Reshaping a nanobody against dUTPase

The target was deoxyuridine 5'-triphosphate nucleotidohydrolase, or dUTPase: MPGNKDLRTLLKFTRLTDNAFPPVKGSDRAAGFDLKSAYDYKVPAKGKELVKTDLQIELPTGCYGRVAPRSGLAVKNFIDVGAGVIDEDYRGNVGVVLFNHSDQDFVVKKGDRIAQLICEVIFHPDLLEVENLTETKRANGGFGSTGTQ

The starting binder was this nanobody: QVQLVESGGGLVQPGGSLRLSCAASGSDFSEHIMGWYRQAPGKQRELVAHISSTDVANYADSVKGRFTISRDNAKNTVYLQMNSLKPEDTAVYYCNEDGGYAGYSGGGPGDGYDSWGQGTQVTVSS

Predicted complex (target, then binder):
Amino acid sequence: MPGNKDLRTLLKFTRLTDNAFPPVKGSDRAAGFDLKSAYDYKVPAKGKELVKTDLQIELPTGCYGRVAPRSGLAVKNFIDVGAGVIDEDYRGNVGVVLFNHSDQDFVVKKGDRIAQLICEVIFHPDLLEVENLTETKRANGGFGSTGTQ
Amino acid sequence: QVQLVESGGGLVQPGGSLRLSCAASGSDFSEHIMGWYRQAPGKQRELVAHISSTDVANYADSVKGRFTISRDNAKNTVYLQMNSLKPEDTAVYYCNEDGGYAGYSGGGPGDGYDSWGQGTQVTVSS
């Protein structure tokens, strides 16, 4: 039986409709899961489009979801991903904002891989307003309370 | 807040036609995917059709060739033309505006969730 670490690494998902496709890793060590379009779309030249996956997800505890570009689409078709931060408590339909920086319309077909989802661990710090920050070696003496000379 | 108001439902004989309308307010209508869903008694709500912000339409297999979705961004209105209606099309039809995408965390609670109308009944029977 797998140990406790298997429970900590699960990305849970459901399909909201029969049009949804499960997330897919391209290889065992891929950074993210490929997301597939649930429908046909067109991303206009120099424009944008929202692409629905019809997936609902539950991210692992302590993670947010980053919707990132696929390198092939970025390099070859000038397709970028806008927004792309999924909060840990989001339970809606996972949508992908595609920007098209090229002069050609980009056609999306149902089932096309249009982005990747990466589960990234982050801190959730409390805010503390302070009068001064600690100095670092990168700081120069041009601002603040350093000695005069 | 988004408000969606459906109209145009009713009773029709098999083979007949109806046109549903949904007027939207309180949103940037032209930026959203607009859709029609339906729910028959005892069944799950299902997608009938939706139309993207760039006028790309998608249809459930059961309605392809019979139903047409369209939008008029000047009137903030989405339409569903239903032709060749069958008894199996009997359902409450709901207008839907997508909530946008899932990835923006800078908004408030409820961001990224769809909005729904109250529904309009379509009954196809002799």

The site had two parts. The nanobody's CDR2 loop lay along target Tyr39 to Lys42, beside a strand carrying Glu49, Leu50 and Lys52, while CDR3 reached the target loop from Ala83 to Gly92. Numbering runs sequentially along each chain, without an antibody scheme. Every structure and binding outcome here was computed, not measured.

The first mutant changed binder Ile33 to Ser and Val56 to Ile. Ile33 had rested against target Tyr41, Leu50 and Lys52, and Val56 against Asp40, Tyr41 and Lys42. Together, the replacements were a predicted improvement for binding, and this became the best design so far. Ile56 kept valine's partners, while Ser33 only grazed the target. Binder Ser52 and Thr54 lost hydrogen bonds to Glu49, but binder His50 gained Tyr41, perhaps because a smaller residue 33 let it settle closer.

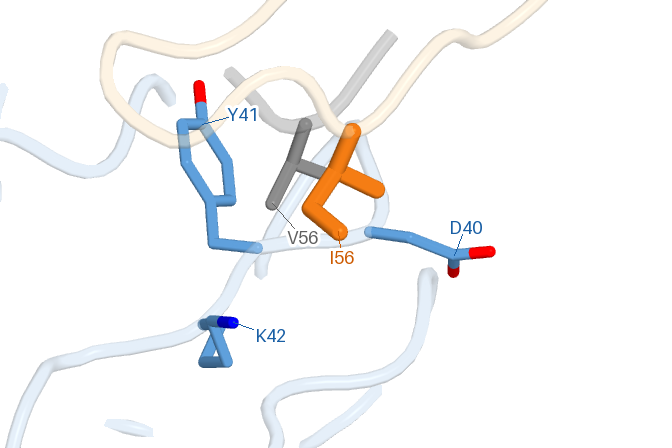
Val56 to Ile by target Asp40, Tyr41 and Lys42, with the old side chain gray, the new one orange and target residues blue. Only one of the repeated predictions is pictured each time, with dashes for its possible hydrogen bonds; a bond that most other predictions lack is treated as absent in the text.

Binder Ser105, which brushed target Val85 and Asp87, went to His. On this prediction, binding would be about the same, so serine stayed. Histidine touched the same residues just as lightly, apparently finding no use for its ring.

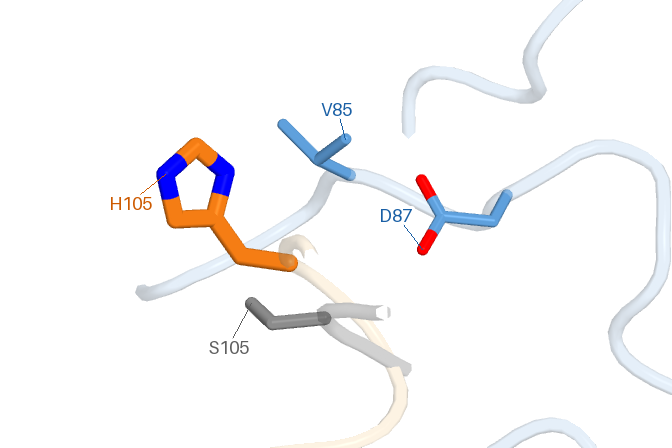
Ser105 to His near target Val85 and Asp87.

The next mutant combined Gly100 to Ser, Tyr101 to His and Tyr113 to Trp. The first two positions skimmed target Leu50, whereas Tyr113 lay against Tyr90, Arg91 and Gly92 and hydrogen-bonded to the Arg91 backbone. Compared with the best design so far, it was predicted to bind far more weakly. Ser100 and His101 remained peripheral, and Trp113 kept only a faint touch on Gly92. Losing the tyrosine's fit was the likeliest cause, though it was not tested alone.

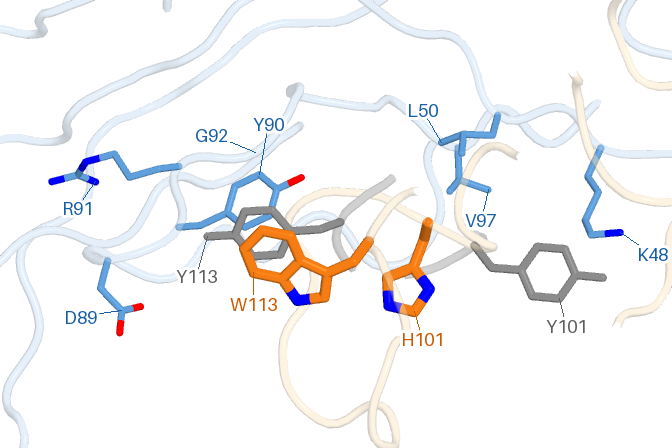
Tyr113 to Trp and Tyr101 to His, with target Leu50, Tyr90, Arg91 and Gly92.

Binder Ser52, against target Tyr41, became Asn, and Ala102, just reaching Ala83, became Leu. With these, the modelled association seemed to deteriorate. Asn52 kept Tyr41 and added a hydrogen bond to the Asp40 backbone, while Leu102 merely brushed Tyr90. Those contacts did not explain the decline.

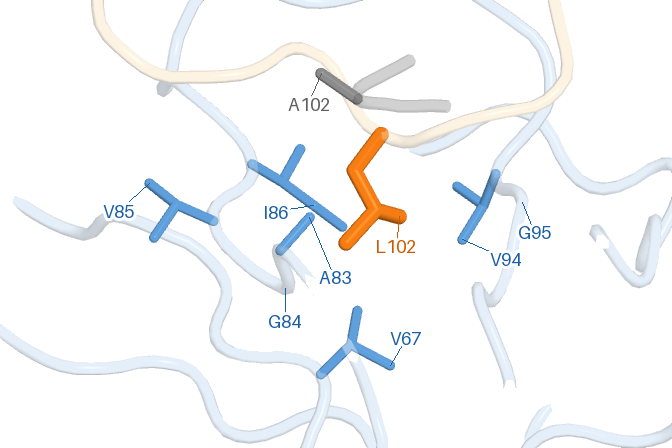
Ala102 to Leu near target Ala83, Val85 and Ile86, with the old binder laid onto the new pose.

Binder Asp114, which formed a salt bridge with target Lys52, went to Ser. The model suggested that this hindered recognition. Ser114 made no lasting contact, and neighbouring Tyr113 lost its hydrogen bond to Arg91. The carboxylate probably both paired with the lysine and steadied this end of CDR3.

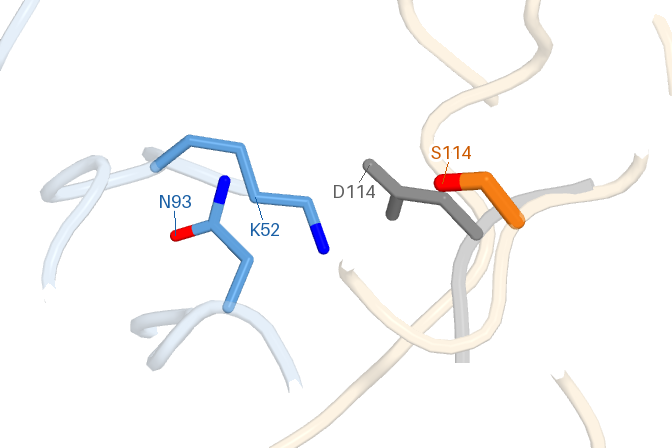
Asp114 to Ser near target Lys52 and Asn93.

Next came Thr54 to Ser with Ile56 to Val. The threonine had leaned on target Pro44, the isoleucine on Asp40 through Lys42. Per the model, affinity probably changed little, and neither was kept. Ser54 moved to Lys42, hydrogen-bonding to its backbone, Val56 retained its partners, and binder Ala102 gained a backbone hydrogen bond with Gly95. Either branched hydrophobe seemed acceptable at 56.

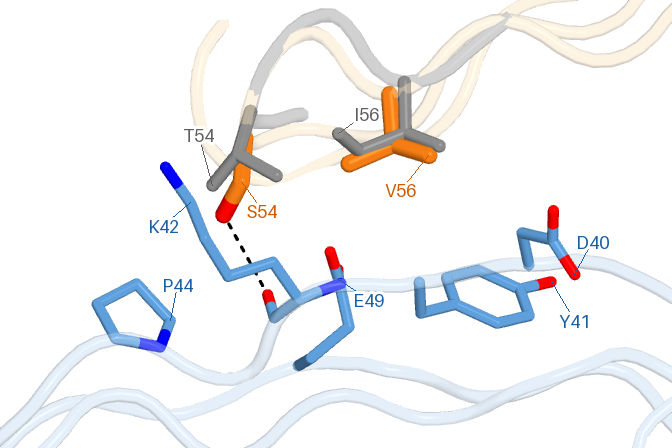
Ile56 to Val and Thr54 to Ser along target Asp40, Tyr41, Lys42 and Pro44.

Binder Gly106, whose backbone hydrogen-bonded to target Asp87, became Leu. This was predicted to be roughly neutral for binding, and glycine stayed. Leu106 had no persistent contact, suggesting that the lost bond had been worth little.

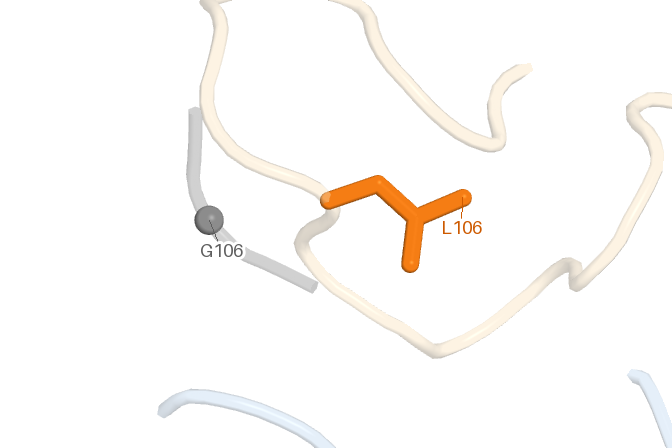
Gly106 to Leu, with the old binder laid onto the new pose and no target residue close enough to draw.

Another mutant paired Ser33 to Ile with Asp114 to His. The serine had grazed target Tyr41 and Leu50, and the aspartate had paired with Lys52. On this prediction, binding would be much weaker. Ile33 met Leu50 and Lys52, while His114 hardly reached the lysine. Binder Asp98 took over the salt bridge and the Glu49 hydrogen bonds returned, but His50 and Ser52 left Tyr41, and Gly112 lost its bond to Tyr90. The recovered polar contacts apparently could not make up for the losses.

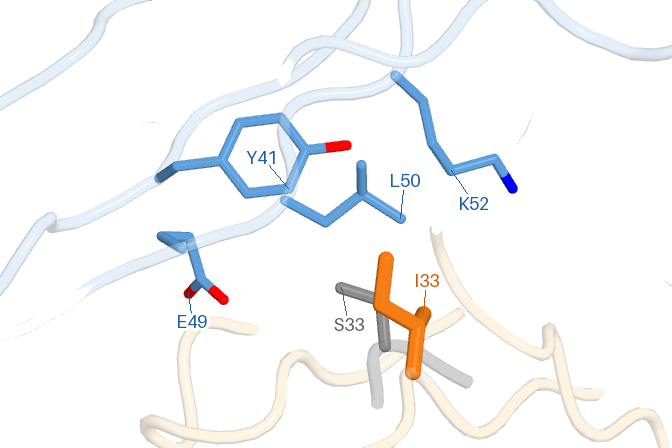
Ser33 to Ile among target Tyr41, Glu49, Leu50 and Lys52.

Ser33 then went to Ala, alongside Tyr101 to Glu; the tyrosine had lightly touched target Leu50, Ala83 and Val97. The mutant fell below the best design so far in predicted binding. Ala33 lost contact, and Glu101 only skimmed Leu50. A charge beside that hydrophobic patch may have been costly, but the replacements could not be separated.

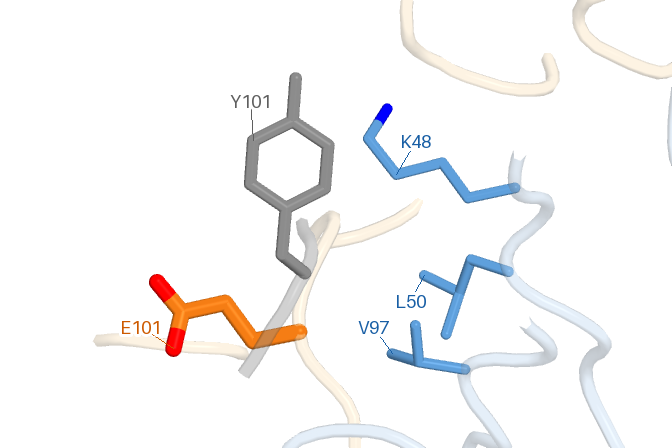
Tyr101 to Glu near target Lys48, Leu50 and Val97.

Ser33, still at the edge of target Tyr41 and Leu50, was changed alone to Asn. The modelled association seemed to hold, and serine was retained. Asn33 hydrogen-bonded to Glu49 and the Leu50 backbone, perhaps gaining only what it cost to shed water.

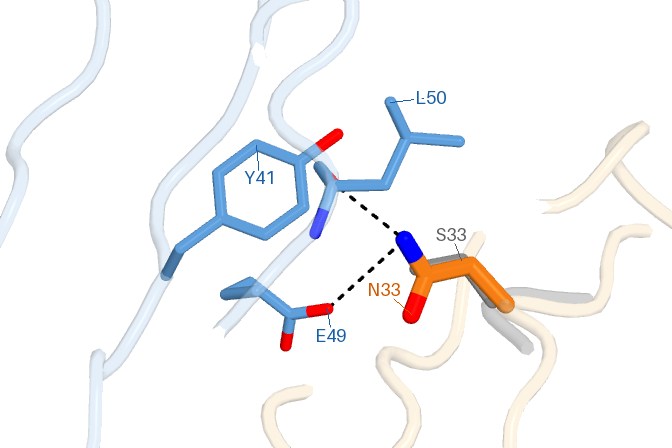
Ser33 to Asn by target Tyr41, Glu49 and Leu50.

Binder Tyr104, lying against target Tyr90, became Trp. The model suggested little effect on recognition, so tyrosine stayed. Trp104 sat on Ala83 and Val97 instead, seemingly trading one hydrophobic contact for an equivalent one.

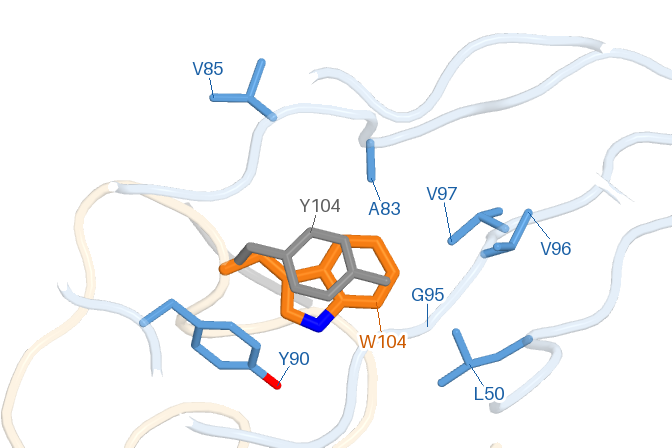
Tyr104 to Trp with target Ala83, Tyr90 and Val97.

The following mutant took Ser33 to Arg and Gly103 to Ala. Both had made only glancing contacts, the serine with target Tyr41 and Leu50, the glycine with Tyr90. Per the model, affinity probably dropped sharply. Ala103 settled against Tyr90, but Arg33 only brushed Tyr39, Tyr41, Lys52 and Asp54, and binder His50 lost Tyr41. A long cation beside Lys52 could have crowded the site, although the alanine may also have stiffened CDR3.

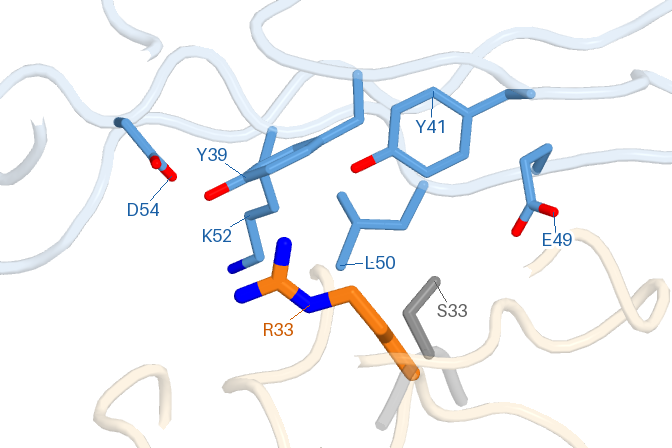
Ser33 to Arg among target Tyr39, Tyr41, Lys52 and Asp54.

Binder Ser52 went to Ile and Asn58 to Asp. Ser52 had rested on target Tyr41, and Asn58 on Tyr39 with a hydrogen bond to the Asp40 backbone. The pair was a large predicted setback for binding. No reliable pose emerged, so the new contacts were unknown. Bulk against Tyr41 or a negative charge near Asp40 might have been responsible.

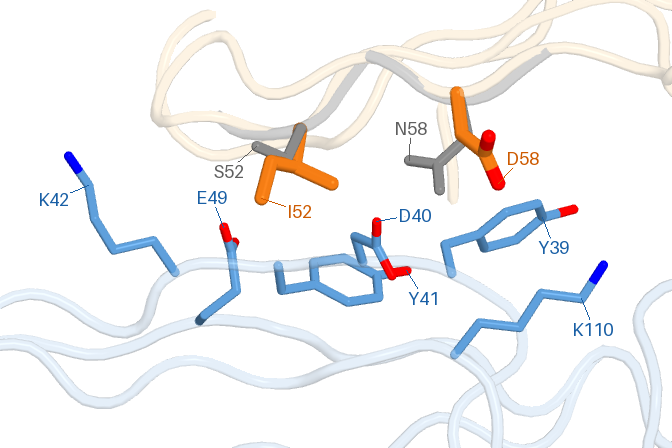
Asn58 to Asp and Ser52 to Ile by target Tyr39, Asp40 and Tyr41, with the mutant laid onto the earlier design's pose.

Then came Ser33 to Ile, Met34 to Lys and Ile56 to Val. Ser33 had grazed target Tyr41 and Leu50, Met34 had no regular partner, and Ile56 covered Asp40 through Lys42. On this prediction, binding would be weaker. Lys34 stayed off the target, and Val56 missed Lys42. Ile33 regained its original partners and the Glu49 bonds returned, but His50 again lost Tyr41. This plausibly undid the first mutant's gain, though a lysine at normally buried position 34 could also have hurt.

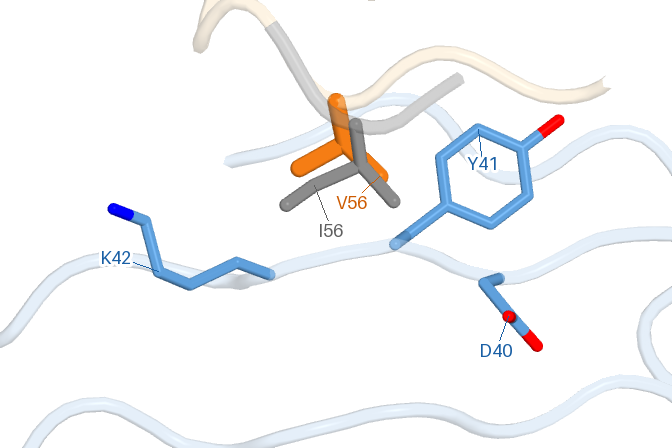
Ile56 to Val beside target Asp40, Tyr41 and Lys42.

Binder Thr54, against target Pro44, became Gln. This mutant surpassed the best design so far in predicted binding and took its place. Gln54 spanned both Lys42 and Pro44, and binder Ser105 gained a hydrogen bond to Asp87. The longer side chain probably covered more of this edge than threonine or serine could.

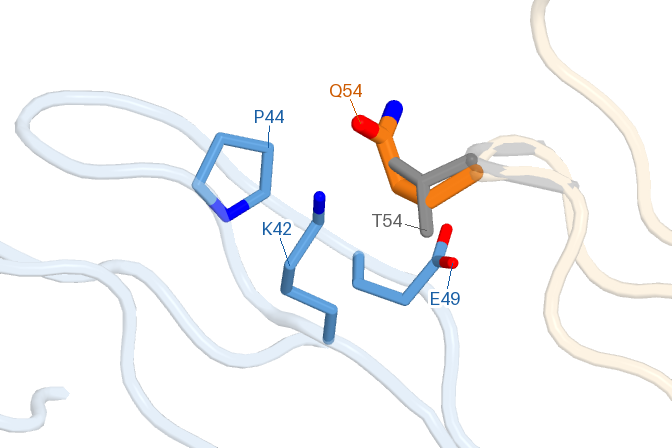
Thr54 to Gln near target Lys42, Pro44 and Glu49.

The next mutant combined Asp28 to Ile, Ala57 to Pro and Ala102 to Gly. Only Ala102 had a steady contact, by then with target Gly95. The modelled association seemed to improve, and all three were kept. Ile28 and Pro57 stayed off the target, while the Gly102 backbone hydrogen-bonded to Tyr90. Binder Tyr104 gained Ala83, and Asn58 exchanged its Asp40 bond for one to Asn19. Proline may have stiffened CDR2 and glycine freed CDR3, but neither was tested separately.

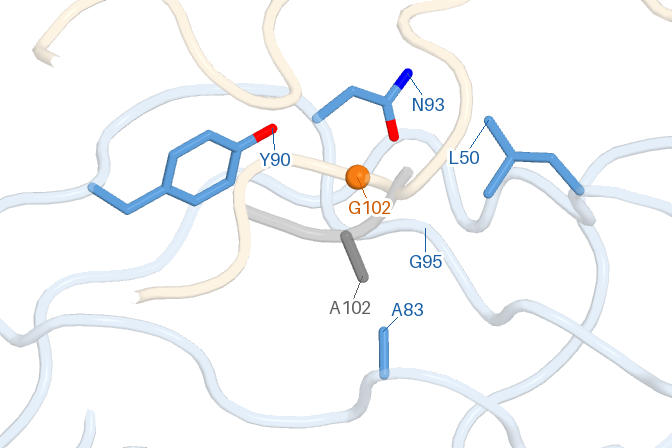
Ala102 to Gly near target Ala83, Tyr90 and Gly95.

That was the best design overall, carrying Ile28, Ser33, Gln54, Ile56, Pro57 and Gly102. It had a confidently modelled interface and was predicted to bind far better than the start: QVQLVESGGGLVQPGGSLRLSCAASGSIFSEHSMGWYRQAPGKQRELVAHISSQDIPNYADSVKGRFTISRDNAKNTVYLQMNSLKPEDTAVYYCNEDGGYGGYSGGGPGDGYDSWGQGTQVTVSS

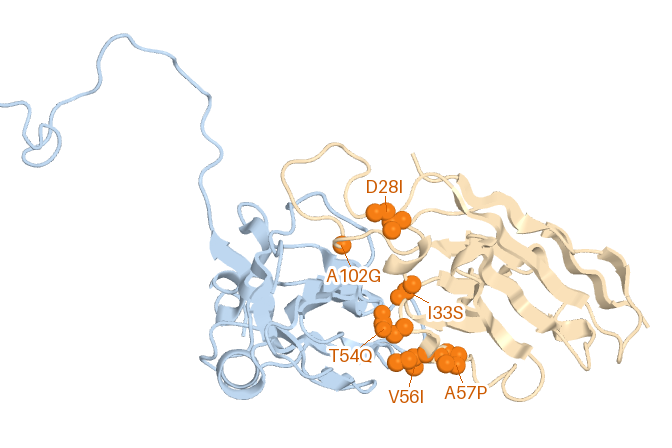
The final complex, with the target pale blue, the binder pale orange and side chains that differ from the start as orange spheres.

So what did this target want? Along target Tyr39 to Pro44, the predictions favored binder His50 and a small Ser52 against Tyr41, a long polar Gln54, a branched hydrophobe at 56 and a neutral amide at 58. A compact polar residue, Ser or Asn, suited position 33. In CDR3 they favored an acid at 114 facing target Lys52, tyrosine at 113 against Tyr90 to Gly92, and an aromatic at 104 over the patch around Ala83, with glycine at 102 in the best design.

The clearest thing to avoid was removing the charge at 114. Mutants with Ile or Arg at 33, larger residues at 52 or 102, Asp at 58, His or Glu at 101, or Trp at 113 also fared worse in the predictions, though always alongside other replacements. Extra hydrogen bonds to target Glu49 never accompanied a predicted gain, whereas keeping both target tyrosines, Tyr41 and Tyr90, covered was a feature of every improvement.